Student: An exposed tryptophan stands out on this target, a thioredoxin domain-containing protein from Chloroflexota.

The target sequence is: MSNFAHLKFNDPAPDLELQDVNGNPVKLSSFWKRQVLLLAFTRHFGCPQCKEMVDQLVTVSPELKEKDLGLVIVTQGTPEEAKAFCAERAPGVTCLADPQRKAYQAYGLERANVWQSFLSFNVWRSNRRLKRERGWNTDLPPNGQDALQMAGTFVIAPDGRIRLPYYYDDIADHPSIDLLLHGVMGMDWNQPFEGPVAPK

The starting minibinder is: GKFKPLLVIENIDESKLEELIMYKNVDLFPLLKDGKLYVLVEDEEYSEEEKKEIKEAVEKYKQWALKNGFKVKELDGDEKIIKIN

Tutor: That is the target's Trp124, on a helix with Phe121, Arg128 and Arg132. All structures and binding effects here are computed predictions, not experimental findings.

Student: How does V26G/F29Y compare with the starting design?

Tutor: It probably matches it. In a binder loop, Gly26 gives up valine's contacts with the target's Trp124, Asn127, Arg128 and Lys131, but its backbone hydrogen-bonds to Asn137. On the second strand, Tyr29 keeps a ring against Phe121 and Trp124. The start remains the best design so far.

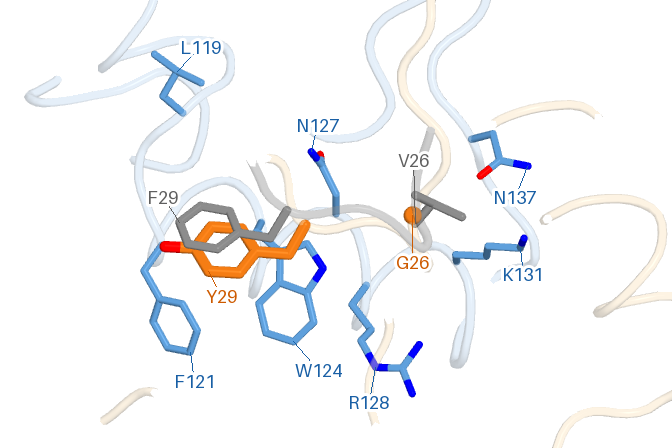
V26G/F29Y near the target's Phe121, Trp124 and Asn137, with old side chains gray, new ones orange and target residues blue. These views use one predicted model apiece and draw its polar contacts as dashes; the description keeps to bonds found in a majority of the models.

Student: Is binding preserved with E42K?

Tutor: No, predicted binding falls sharply. Glu42, on the binder's third strand, lies against Trp124 and forms salt bridges with the target's Arg128 and Arg132. Lysine yields no reliable placement, plausibly because those arginines repel it.

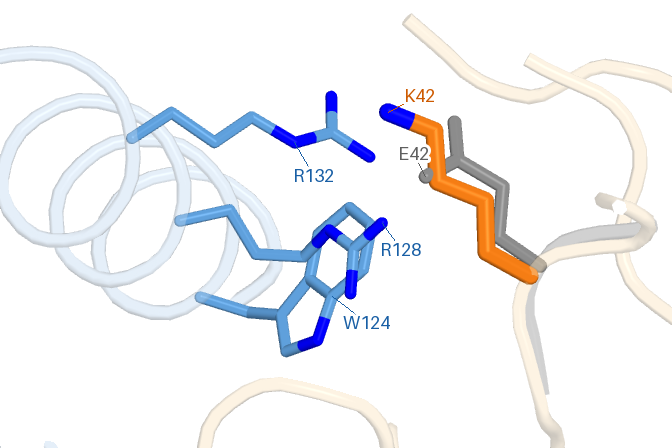
E42K overlaid on the earlier pose, beside the target's Trp124, Arg128 and Arg132.

Student: What does K24A/E42N do to the bound state?

Tutor: It is predicted to be essentially unaltered. The binder's loop residue Lys24 rests on the target's Phe118 and Thr138, whereas alanine only grazes Phe118. Asn42 loses the salt bridges but lies against Arg128, suggesting that a neutral residue is tolerable there.

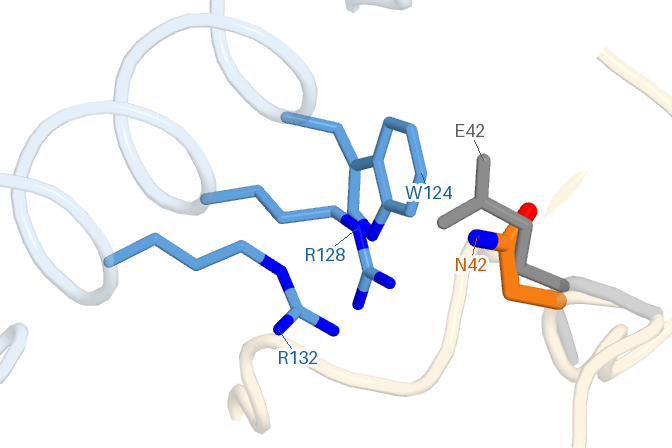
E42N with the target's Trp124, Arg128 and Arg132.

Student: Is L20K/E44Q positive, negative or null for affinity?

Tutor: Strongly negative, most likely, and no dependable complex emerges. Leu20, on the binder's first helix, contacts the target's Phe118, while Glu44, in a loop, pairs with Arg128 and Arg132. Putting a charge against an aromatic ring could be costly, but the changes come together, so neither can be singled out.

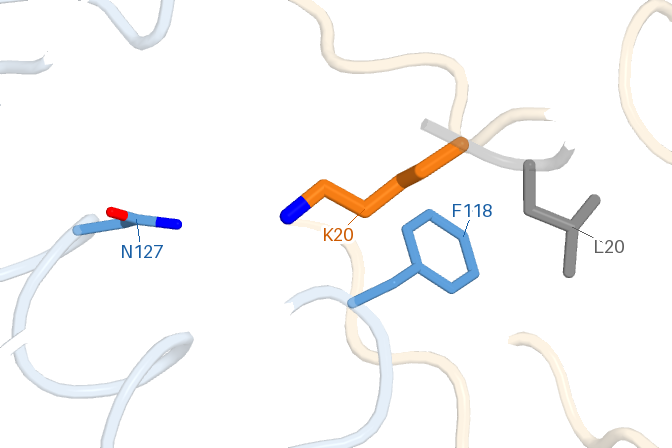
L20K overlaid on the earlier pose, near the target's Phe118 and Asn127.

Student: Does E44T make it bind better?

Tutor: No, predicted binding stays about the same. Threonine drops the salt bridges and merely brushes the target's Arg128. This charge appears dispensable, which casts suspicion on Lys20 in the previous variant without proving it responsible.

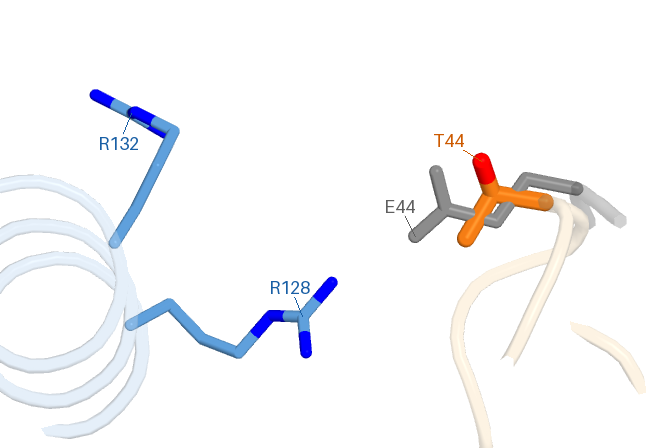
E44T facing the target's Arg128 and Arg132.

Student: Up, down or flat after F29L/I84R?

Tutor: Flat, by prediction. Leu29 still meets the target's Phe121 and Trp124, so a ring seems optional here. On the binder's last strand, Ile84 touches Phe121, while arginine finds no lasting partner. The start still stands.

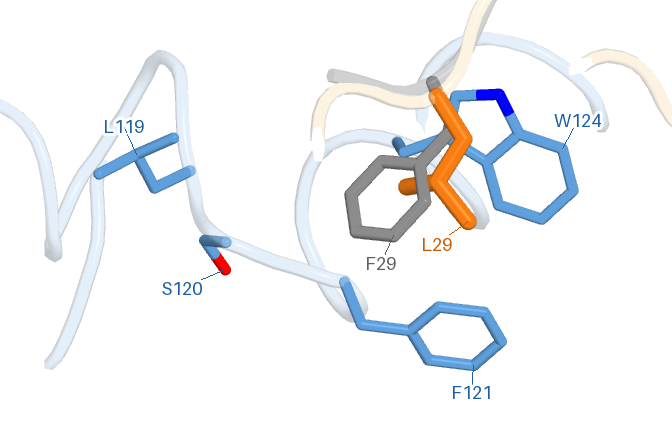
F29L beside the target's Ser120, Phe121 and Trp124.

Student: How does K24D compare with the best design so far?

Tutor: It probably outperforms it, and is carried forward. Asp24 keeps the target's Thr138 but leaves Phe118. The binder's Glu42 settles against Arg128 while losing its bridge to Arg132, and Glu18 loses its bridge to Arg111. These contacts don't explain the gain, though a more negative binder may suit this basic surface.

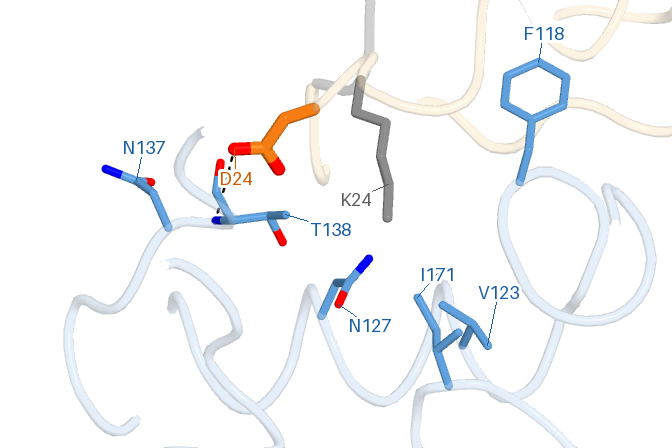
K24D among the target's Phe118, Asn127, Asn137 and Thr138.

Student: Is binding preserved with L20M?

Tutor: Yes, it is expected to be essentially preserved. Methionine, also nonpolar, sits against the target's Phe118 just as leucine does. Leucine stays.

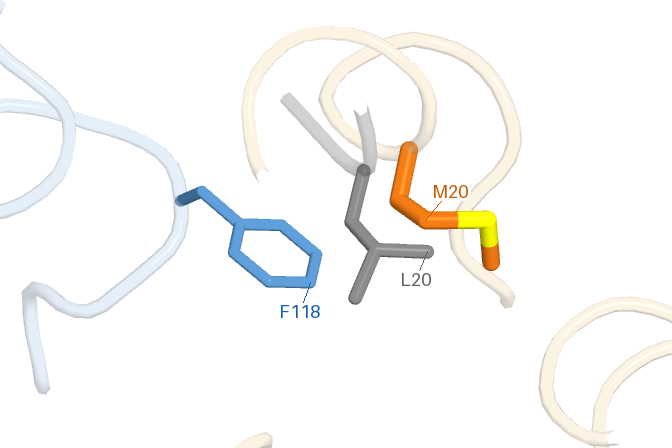
L20M next to the target's Phe118.

Student: How does E42R affect the bound state?

Tutor: It is predicted to be greatly destabilised. Glutamate's salt bridge to the target's Arg128 is gone, and the binder has no convincing position. Lysine and arginine both fare badly where asparagine is tolerated, so repulsion probably matters more than the missing bridge.

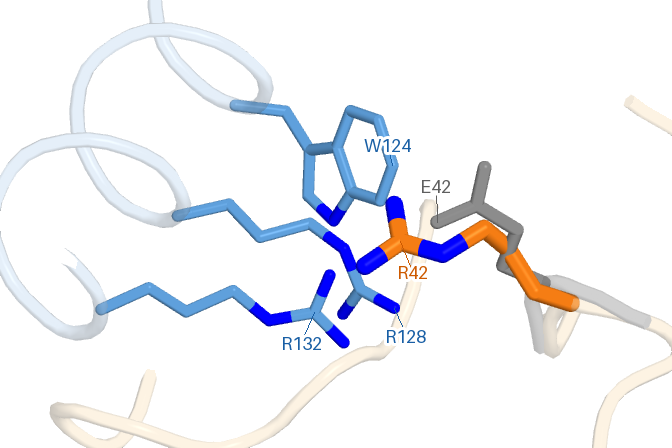
E42R overlaid on the earlier pose, with the target's Trp124, Arg128 and Arg132.

Student: How would you rate F3K for affinity?

Tutor: Negative, most likely. Phe3, on the binder's first strand, nestles against the target's Phe121 and Trp124. Lysine retains only Trp124, and the binder's Glu42 loses its bridge to Arg128. A flexible, charged chain presumably covers those rings less well, so Phe3 stays.

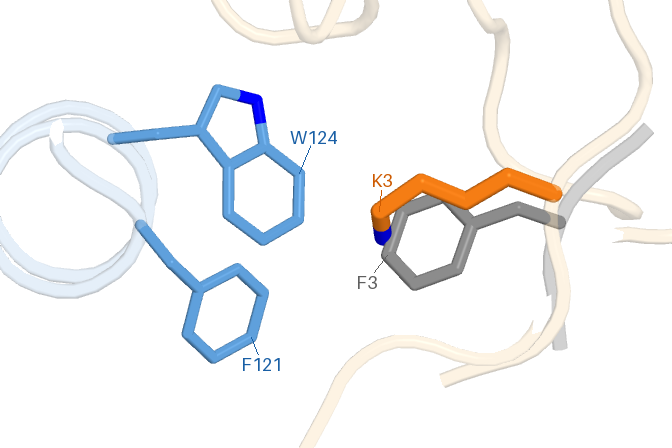
F3K beside the target's Phe121 and Trp124.

Student: Does E18T improve binding?

Tutor: No, modelled binding is about the same. In the best design so far, Glu18 on the first helix only skims the target's Val114, and threonine skims Val114 and Leu148. There seems little to lose, and the change is not kept.

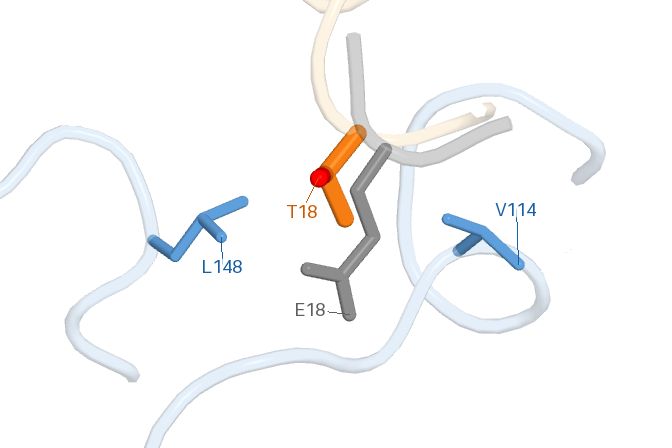
E18T near the target's Val114 and Leu148.

Student: Which way does binding go after V26A/P30L?

Tutor: Up, by prediction, making this the best design so far. Ala26 keeps valine's contacts with the target's Trp124, Asn127 and Lys131, while a backbone hydrogen bond shifts from Arg128 to Asn137. On the second strand, proline touches Phe118 and Leu119, and leucine only Leu119. The binder's Glu18 also regains Arg111, and Asp24's backbone bonds to Thr138. The loop may be seating better, but neither change can take the credit alone.

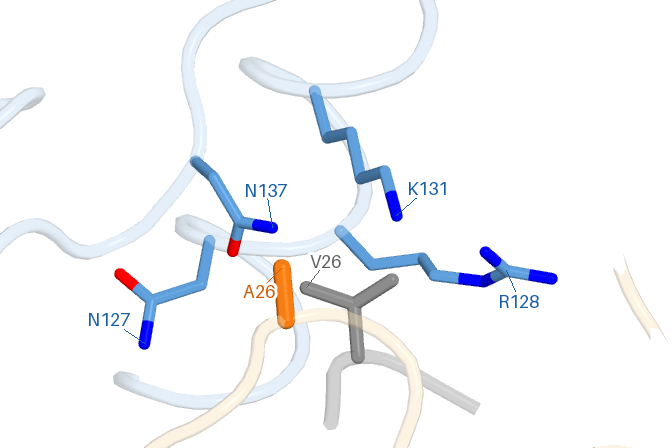
V26A with the target's Asn127, Arg128, Lys131 and Asn137.

Student: How does E18K/L30F compare with that design?

Tutor: It probably underperforms by a wide margin, with no trustworthy binding arrangement. Lysine replaces a glutamate now paired with the target's Arg111, inviting repulsion, and phenylalanine could crowd Leu119, where Leu30 rests. Either or both may be responsible.

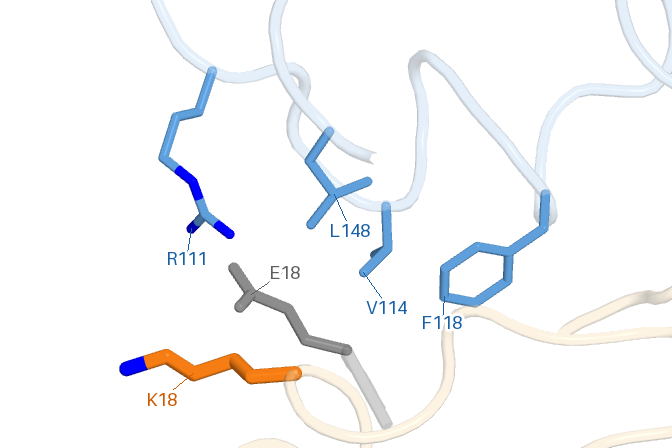
E18K overlaid on the earlier pose, near the target's Arg111, Val114 and Leu148.

Student: Does binding hold up with F29L/L32M?

Tutor: Yes, it is predicted to be essentially preserved. Leu29 keeps the target's Phe121 and Trp124, and further along the strand Met32 keeps leucine's contacts with Trp115 and Leu119, although the binder's Leu28 loses its backbone bond to Trp124. These nonpolar swaps look interchangeable, and neither is adopted.

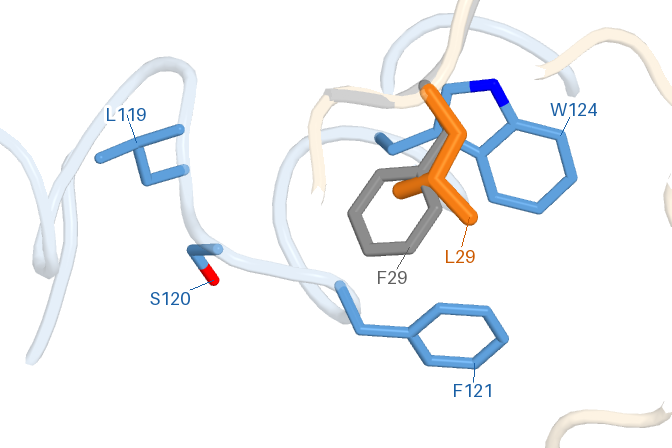
F29L with the target's Leu119, Phe121 and Trp124.

Student: What is the impact of G1S/D24Y on the bound state?

Tutor: It is predicted to be stabilised, and both changes are kept. At the binder's N-terminus, glycine has no steady contact, and serine only grazes the target's Phe121. Asp24 engages just Thr138. Tyrosine gives up that backbone bond but spreads across Phe118, Asn127 and Thr138 and hydrogen-bonds to Asn127. A ring with a polar tip plausibly suits this mixed surface, though its effect isn't separated from serine's.

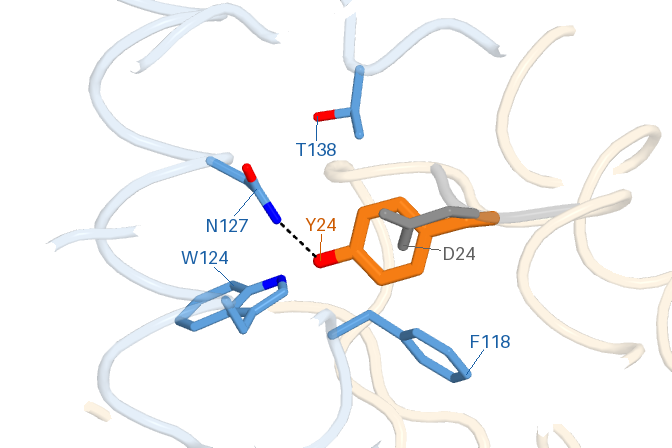
D24Y among the target's Phe118, Trp124, Asn127 and Thr138.

Student: Which design is best overall?

Tutor: That one, carrying G1S/K24Y/V26A/P30L relative to the start. Its predicted binding is far better, and its interface is modelled with confidence.

Its sequence is: SKFKPLLVIENIDESKLEELIMYYNADLFLLLKDGKLYVLVEDEEYSEEEKKEIKEAVEKYKQWALKNGFKVKELDGDEKIIKIN

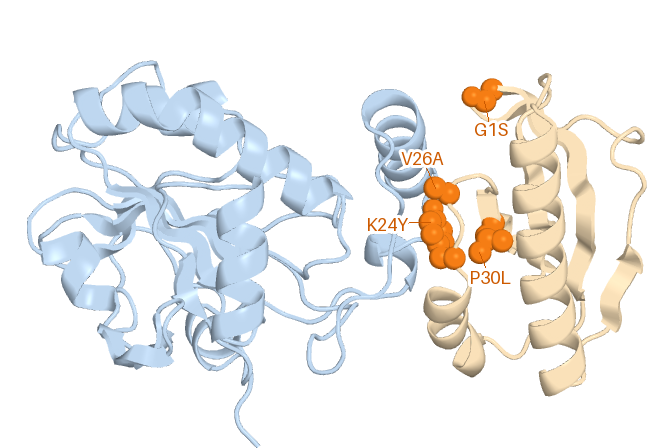
The final complex, with the target pale blue, the binder pale orange and side chains that differ from the start as orange spheres.

Student: So what does this target want from a binder?

Tutor: The predictions favor nonpolar cover for its exposed hydrophobic residues. Against the target's Phe121 and Trp124, that means phenylalanine rather than lysine at binder position 3, and an aromatic or leucine at 29. Leucine or methionine suits 20, against Phe118, and 32, against Trp115. Tyr24, and Ala26 with Leu30, belong to the favored combinations, while the backbone at 26 and 28 hydrogen-bonds to Trp124.

The binder's Glu18, Asp27, Glu42 and Glu44 face the target's Arg111, Arg128, Lys131 and Arg132. Neutral replacements appear tolerable at 18, 42 and 44, but the predictions argue strongly against positive charge at 42. Lysine at 18 or 20 and phenylalanine at 30 also deserve caution, although each appears only alongside another change.